User: What is the target, and where does the antibody sit on it?

Expert: It is a helix-turn-helix transcriptional regulator from Natranaeroarchaeum, possibly just one domain of the protein. The site spans a helix, a neighbouring strand and nearby loops. Structures and binding effects alike are computed from modelled interfaces, not measured.

User: Here are the sequences, numbered sequentially along each chain.

Target: MSQVGHHAPLPEGITSPRAKLVYLHIAVSGGASVQELEQTLRMSKLALFGVLDSLESAGFISQVDHRYTCKT

Starting antibody Fv: VH: EVQLVESGGDLVKPGGSLKLSCAASGFTFSSYYMSWVRQTPDKRLEWVATINQDGSSKYYPDTVKGRFTISRDNAKNTLYLQMSSLKSEDTAMYYCTRIATKKYIGPGAMDYWGQGTSVTVSS VL: NIMMTQSPSSLAVSAGEKVTMNCKSSQSLYDDNIGRNQLAWYQQKPGQSPKLLIYWASTRYSGVPDRFTGSGSGTDFTLTISSVQTEDLAVYYCHQRLSINDETFGGGTKLEIK

Structure prediction before any mutation:
Amino acid sequence: MSQVGHHAPLPEGITSPRAKLVYLHIAVSGGASVQELEQTLRMSKLALFGVLDSLESAGFISQVDHRYTCKT
Amino acid sequence: EVQLVESGGDLVKPGGSLKLSCAASGFTFSSYYMSWVRQTPDKRLEWVATINQDGSSKYYPDTVKGRFTISRDNAKNTLYLQMSSLKSEDTAMYYCTRIATKKYIGPGAMDYWGQGTSVTVSS
Amino acid sequence: NIMMTQSPSSLAVSAGEKVTMNCKSSQSLYDDNIGRNQLAWYQQKPGQSPKLLIYWASTRYSGVPDRFTGSGSGTDFTLTISSVQTEDLAVYYCHQRLSINDETFGGGTKLEIK
């Protein structure tokens, strides 16, 4: 297992464990759909949409054609 | 220095159409979400539209959904608002705004506003 | 939609005085995922466009004087100017962006300087 994901920095202002996990997964994978996030993280779509809406509204991720990517 | 310059505001009749433009300079335009916010004659502010970096996601309140379309041309550093089926309630000063994306701020707040362009919808 | 109510609608004070103005939302603006209230304050001086003062309820935007303090949480928020200057003559707006699909502004508080 590569250690690269554990060394990737999280931006300031992502505080909940679930939001950190979603953000980090998107960053490491280079982008993810809701379906990919649901399957990989085992979160319901309702919970996932809430986290994604928060991260997008706060400017940490963006959405392109149903895929989320990290803003840098 | 960051600049946002709106244009295209005019006097139009109800039911008419109008396209607003916002010329952006002084920053990497394609890296930012952008918004339109309007200020009605009674000085109330109302969010009108938001667009992501490449224009693939667009967000609107119900008051304009289906009538207004936000778009952008990143090659020209220009934001647009196409308005149709205009109503008297759409009379306002229309501002182009930039959504803060800095890693340390990260808040989605509107950190720069243009000077506005005036739209009047009247018989 | 989240309704935002500001009070008072206007007030007038002398330079050097402390001013408090309020913003109330119809539902909580606290976002568990970022541990912050998604509430911003904007200042609009006469003849000018709004400019950002405060975000996340209490964080000053870059370059904003420390006499401006945002406070509150949940549904009740306050903007305080500890010693009002003549250049603070403006209308002040609160703004919520809890969801990227729903943004609303308060009706504004007009501050006049004697």

Each round tests a replacement against the baseline, the best design so far. What does heavy-chain Y32N do?

Expert: Y32N is predicted to strengthen binding and enters the baseline. Neither tyrosine nor asparagine at this CDR-H1 position touches the target consistently, so the contacts don't explain the gain.

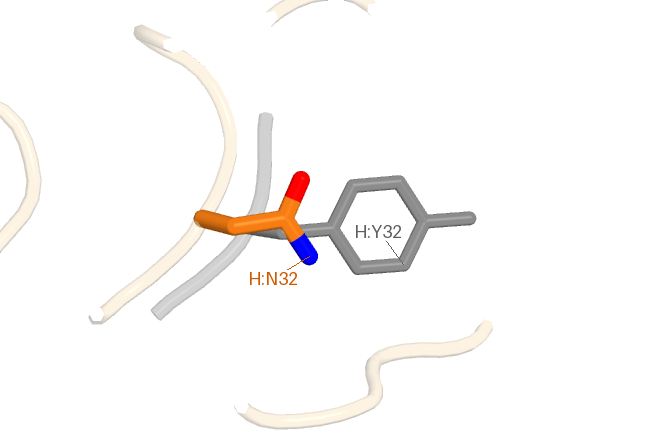
Heavy-chain Y32N, with the old side chain gray and the new one orange; target residues, blue in these close-ups, are too distant to appear. Dashes in these pictures mark polar contacts in a single prediction; the text follows the consensus of the predictions, so the two can differ.

User: And heavy-chain I105L, in CDR-H3?

Expert: I105L leaves predicted binding about the same. Leucine reaches target Phe60, whereas isoleucine has no lasting contact, but the added nonpolar contact brings no clear benefit. Isoleucine stays.

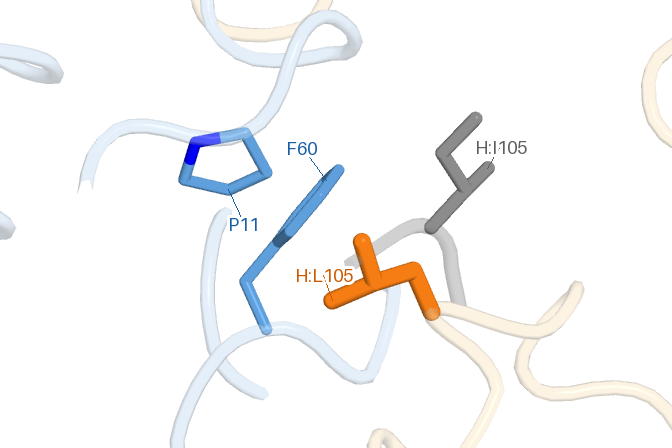
Heavy-chain I105L with target Pro11 and Phe60.

User: What about light-chain I34Y, in CDR-L1?

Expert: I34Y is predicted to weaken binding sharply. Isoleucine rests against target Ala58 and Phe60, while the tyrosine variant cannot be placed reliably. The larger ring may not fit this nonpolar patch.

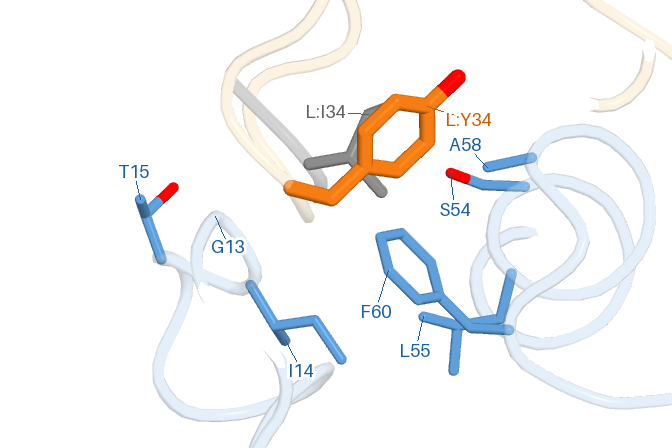
Light-chain I34Y with target Thr15, Ala58, Phe60 and their neighbours.

User: How does light-chain I100Q fare, in CDR-L3?

Expert: With I100Q, predicted binding hardly moves. Glutamine keeps the backbone hydrogen bond to target Asp53 and the contact with Glu56, adding a hydrogen bond to Glu56 and contact with Ser57. Exposed polar groups already bond with water, which may offset the gain. The baseline stands.

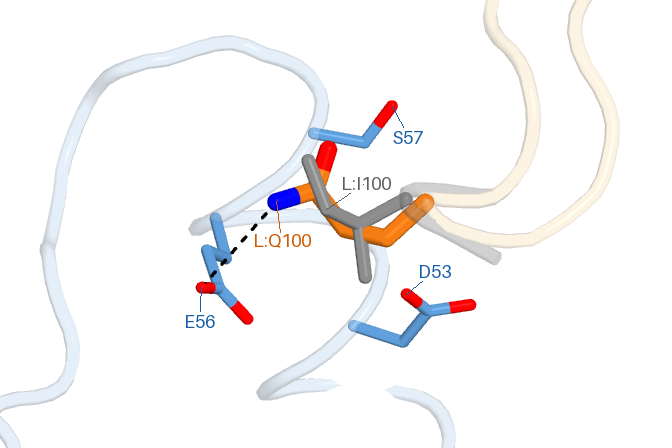
Light-chain I100Q with target Asp53, Glu56 and Ser57.

User: What happens with light-chain D32I?

Expert: D32I makes no appreciable difference to predicted binding and is not kept. Both residues hydrogen-bond to target Thr15 through their backbone, which probably explains why this CDR-L1 position tolerates such different side chains.

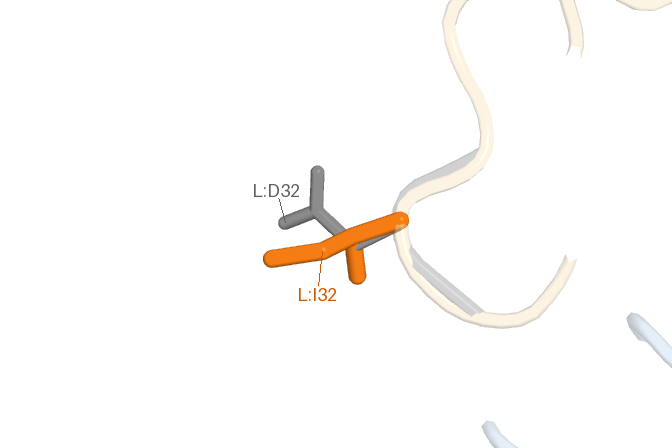
Light-chain D32I, with no target residue near enough to draw.

User: And light-chain S99D?

Expert: S99D is predicted to weaken binding. The CDR-L3 serine hydrogen-bonds to target Asp53, and with aspartate the modelled arrangement becomes uncertain. Repulsion between the negative charges is a plausible cause, and serine stays.

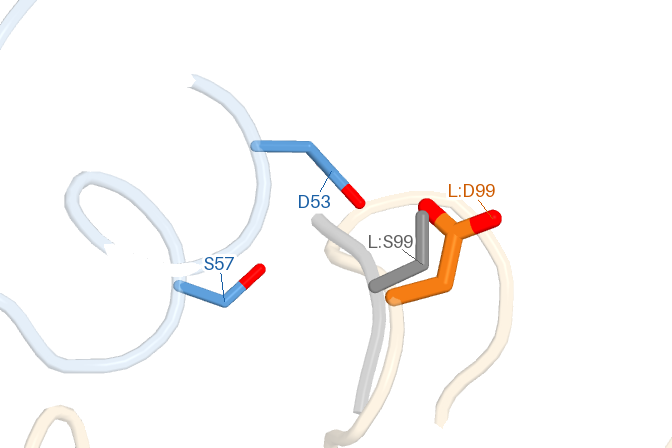
Light-chain S99D with target Asp53 and Ser57.

User: What does light-chain Q38R do, in CDR-L1?

Expert: Q38R is predicted to strengthen binding, so it joins heavy-chain Y32N in the baseline. Glutamine only grazes target Ser54, Ser57 and Ala58. Arginine lies against Ser57 and Ala58 and hydrogen-bonds to both the side chain and backbone of Ser57. Its reach seems to outweigh the hydrogen bonds lost from light-chain Asn33 to target Ser54 and from the light-chain Arg97 backbone to target Ser57.

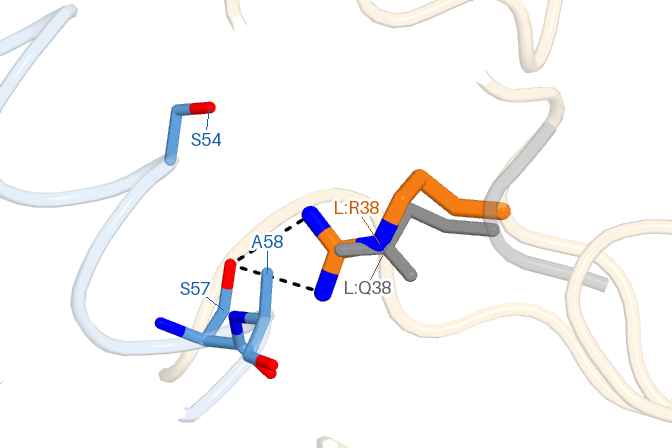
Light-chain Q38R with target Ser54, Ser57 and Ala58.

User: How about light-chain I34T?

Expert: Predicted binding weakens with I34T. Threonine still meets target Phe60 but loses Ala58, and a new hydrogen bond from the light-chain Leu98 backbone to target Ser57 doesn't compensate. Smaller and more polar, threonine probably covers the patch less well than isoleucine.

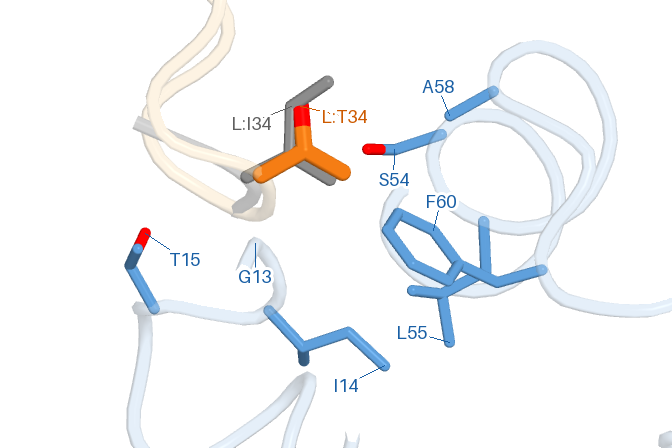
Light-chain I34T with target Ala58, Phe60 and surrounding residues.

User: And its neighbour, light-chain N33T?

Expert: N33T is predicted to weaken binding, so asparagine remains. The backbone bonds to target Thr15 and Ser16 survive, but the side-chain hydrogen bond to Ser16 goes, and contact moves from Ala19 to Leu55 while Ser54 is retained. Light-chain Ile100 also loses touch with target Glu56. Asparagine's amide apparently suits this polar spot better than threonine's shorter, branched side chain.

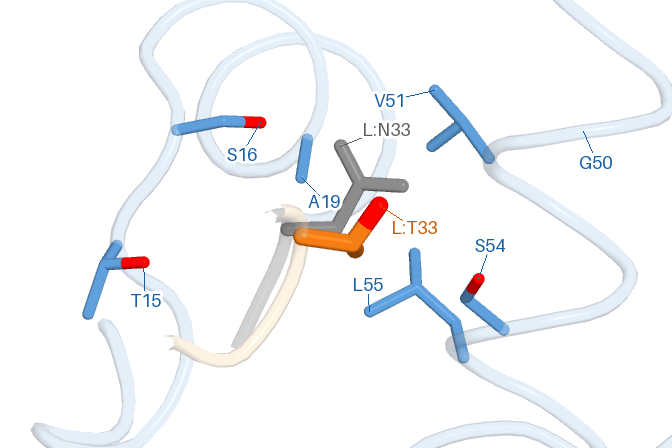
Light-chain N33T with target Thr15, Ser16, Ala19, Ser54 and Leu55.

User: What comes of light-chain I100P?

Expert: I100P is predicted to strengthen binding and is carried forward. Isoleucine contacts target Glu56 and Ser57 and bonds to Asp53 through its backbone. Proline, which has no backbone NH, simply rests against Asp53, and the antibody shifts on the target.

Heavy-chain Tyr104 now meets target Phe60, and the heavy-chain Thr101 backbone bonds to target Lys71. Heavy-chain Asn52 switches from the backbone of target Gln63 to its side chain, while heavy-chain Tyr33 loses target Ser62 and Gln63. The gain may come from this repositioning, perhaps helped by a stiffer loop.

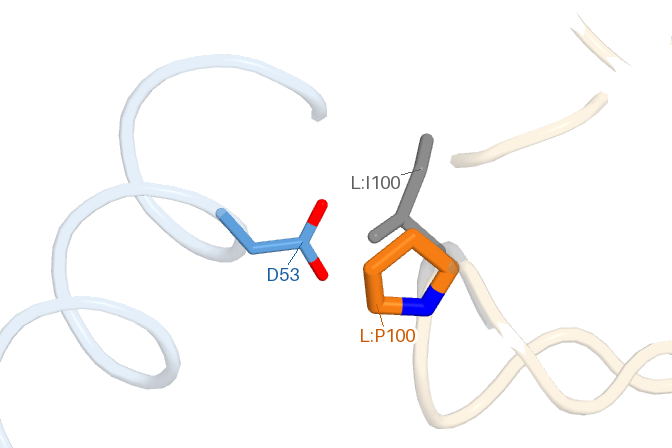
Light-chain I100P with target Asp53, the old binder overlaid on the new pose.

User: What about heavy-chain Y33N, in CDR-H1?

Expert: Y33N has little effect on predicted binding and is set aside. Tyrosine lies against target Glu56 and hydrogen-bonds to it, whereas the shorter asparagine only brushes it. That interaction appears dispensable in this pose.

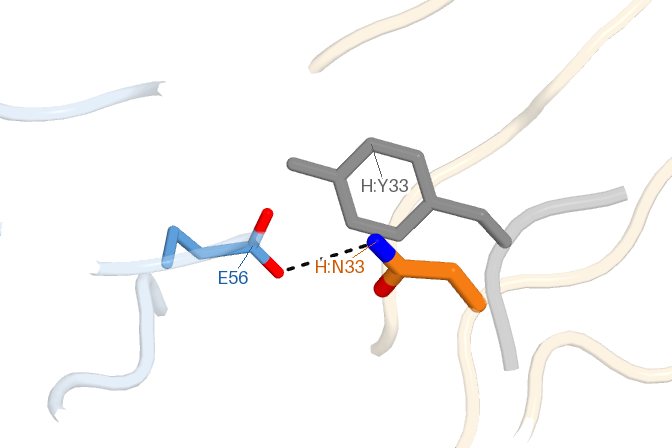
Heavy-chain Y33N with target Glu56.

User: And heavy-chain P107T, in CDR-H3?

Expert: P107T is predicted to weaken binding greatly. Proline only skims target Ser57, and threonine has no persistent contact. Elsewhere, heavy-chain Thr101 loses its bond to target Lys71, and light-chain Arg38 loses the salt bridge it makes with target Asp53 in the current baseline. Proline may hold the loop in a shape that supports both.

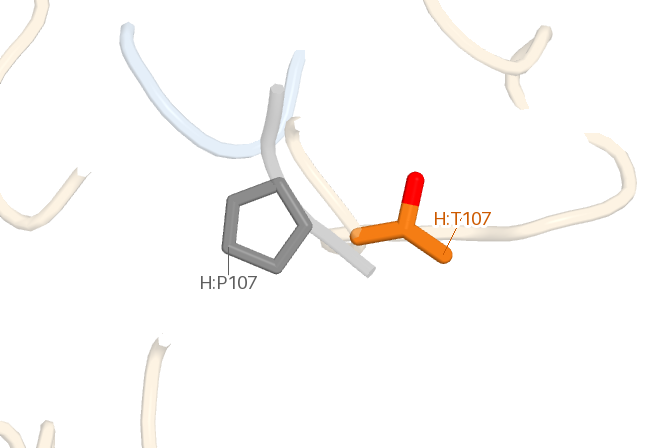
Heavy-chain P107T, the old binder overlaid on the new pose, with no target residue in range.

User: How does heavy-chain S57H do, in CDR-H2?

Expert: Predicted binding is essentially unchanged by S57H. Serine scarcely reaches target Gln63, while histidine leans on it and forms a hydrogen bond. That extra contact seems to count for little, so serine stays.

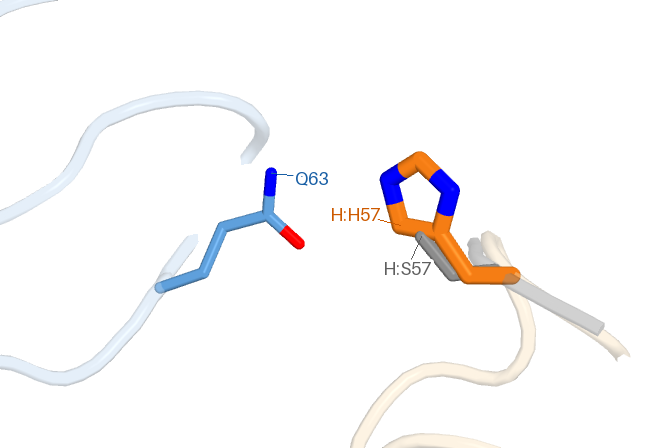
Heavy-chain S57H with target Gln63.

User: What does light-chain I34D do?

Expert: I34D is predicted to weaken binding severely. Isoleucine now sits against target Ser54 and Ala58, and the aspartate variant yields no trustworthy placement. Burying a charge there is probably costly. Together with tyrosine and threonine, this suggests a need for a medium-sized nonpolar side chain.

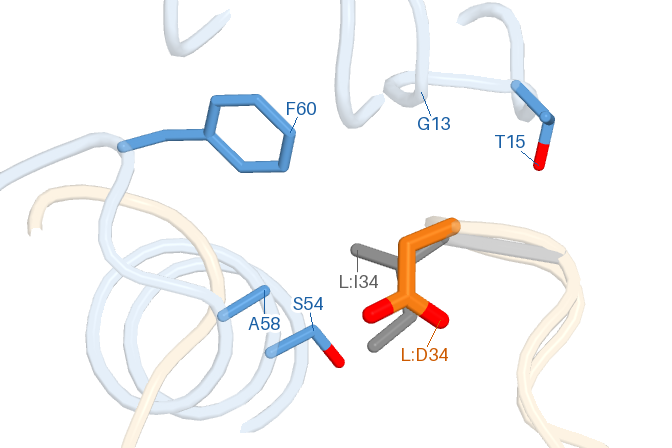
Light-chain I34D overlaid on the earlier pose, with target Ser54, Ala58 and Phe60.

User: And heavy-chain I105V?

Expert: I105V is about neutral for predicted binding and is not adopted. Neither isoleucine nor valine holds a contact with the target. As with leucine, the exact aliphatic shape seems unimportant here.

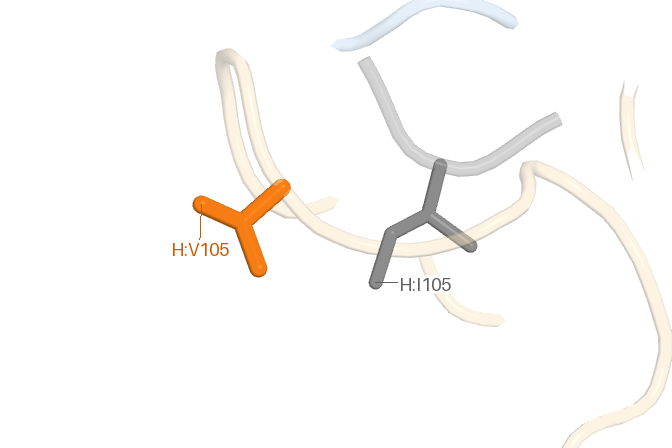
Heavy-chain I105V, the old binder overlaid on the new pose, with no target residue close enough to show.

User: What about heavy-chain S57N?

Expert: S57N keeps predicted binding roughly level, and the baseline holds. Like serine, asparagine only grazes target Gln63. Heavy-chain Gln53 gains a hydrogen bond to target Glu56, and heavy-chain Lys103 reaches target Lys71 and the Thr72 backbone, without a clear net benefit.

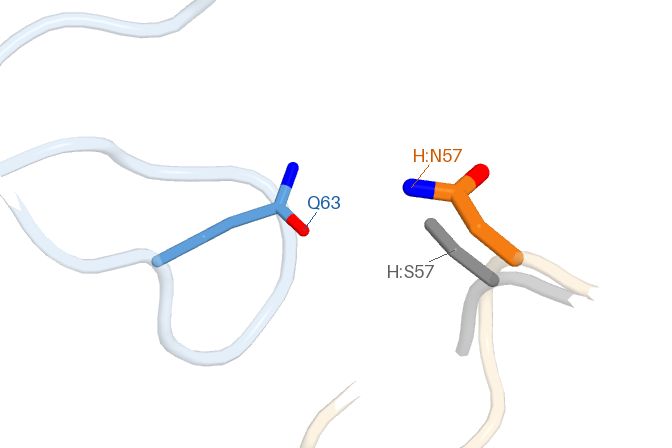
Heavy-chain S57N with target Gln63.

User: How does light-chain R38T turn out?

Expert: R38T is predicted to weaken binding substantially. Arginine forms a salt bridge with target Asp53 and a hydrogen bond with Ser57. Threonine maintains no target contact and, being short and uncharged, is unlikely to replace either interaction.

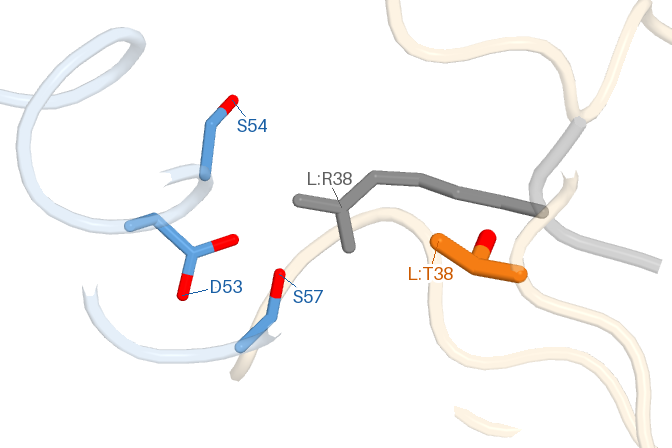
Light-chain R38T with target Asp53, Ser54 and Ser57.

User: And light-chain R38Y?

Expert: Predicted binding falls steeply with R38Y, so arginine stays. Tyrosine reaches target Ser57 but makes neither the hydrogen bond to it nor the salt bridge to Asp53. Light-chain Asp32 also loses its backbone bond to target Ser16. Bulk alone apparently cannot substitute for arginine's charge and hydrogen bonding.

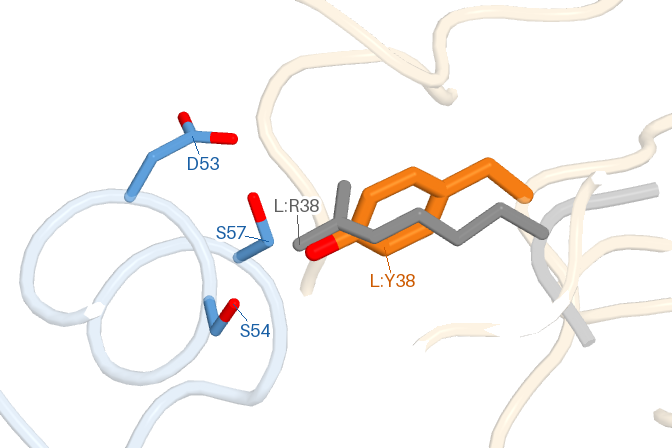
Light-chain R38Y with target Asp53, Ser54 and Ser57.

User: Which design comes out best overall?

Expert: The one carrying heavy-chain Y32N and light-chain Q38R/I100P. It is predicted to bind far more strongly than the start, with a confidently modelled interface.

Final design: VH: EVQLVESGGDLVKPGGSLKLSCAASGFTFSSNYMSWVRQTPDKRLEWVATINQDGSSKYYPDTVKGRFTISRDNAKNTLYLQMSSLKSEDTAMYYCTRIATKKYIGPGAMDYWGQGTSVTVSS VL: NIMMTQSPSSLAVSAGEKVTMNCKSSQSLYDDNIGRNRLAWYQQKPGQSPKLLIYWASTRYSGVPDRFTGSGSGTDFTLTISSVQTEDLAVYYCHQRLSPNDETFGGGTKLEIK

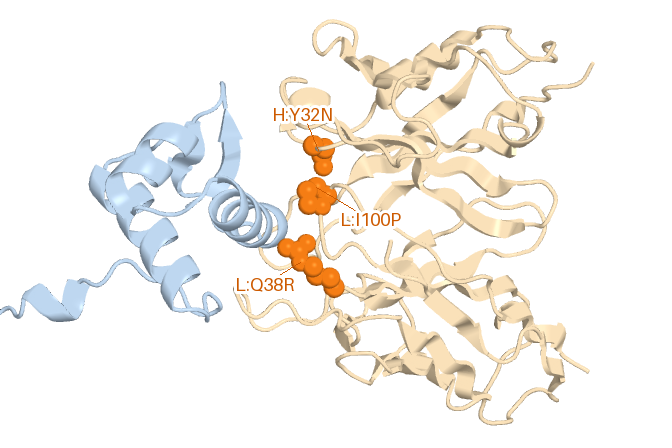
The final complex, with the target pale blue, the binder pale orange and the side chains that differ from the start as orange spheres.

User: So what does this target want from a binder?

Expert: The predictions favor a light-chain grip on the target helix around Asp53 to Ala58 and the loop at Thr15 and Ser16. Light-chain position 38 needs a long, positive side chain, with arginine bridging to target Asp53 alongside light-chain Arg97. Light-chain Asn33 supplies an amide for target Ser16 and Ser54, and light-chain Ile34 a medium-sized nonpolar group against target Ala58.

Proline is favored at light-chain 100 and heavy-chain 107, probably for loop shape, and asparagine at heavy-chain 32 for reasons the contacts don't reveal. Heavy-chain 33, 57 and 105 and light-chain 32 tolerate the replacements tried, and extra contacts from heavy-chain 57 or 105 bring no clear predicted gain.

The predictions argue against a negative charge facing target Asp53 at light-chain 99, bulky or polar residues at light-chain 34, threonine at light-chain 33 or heavy-chain 107, and giving up arginine's charge and reach at light-chain 38.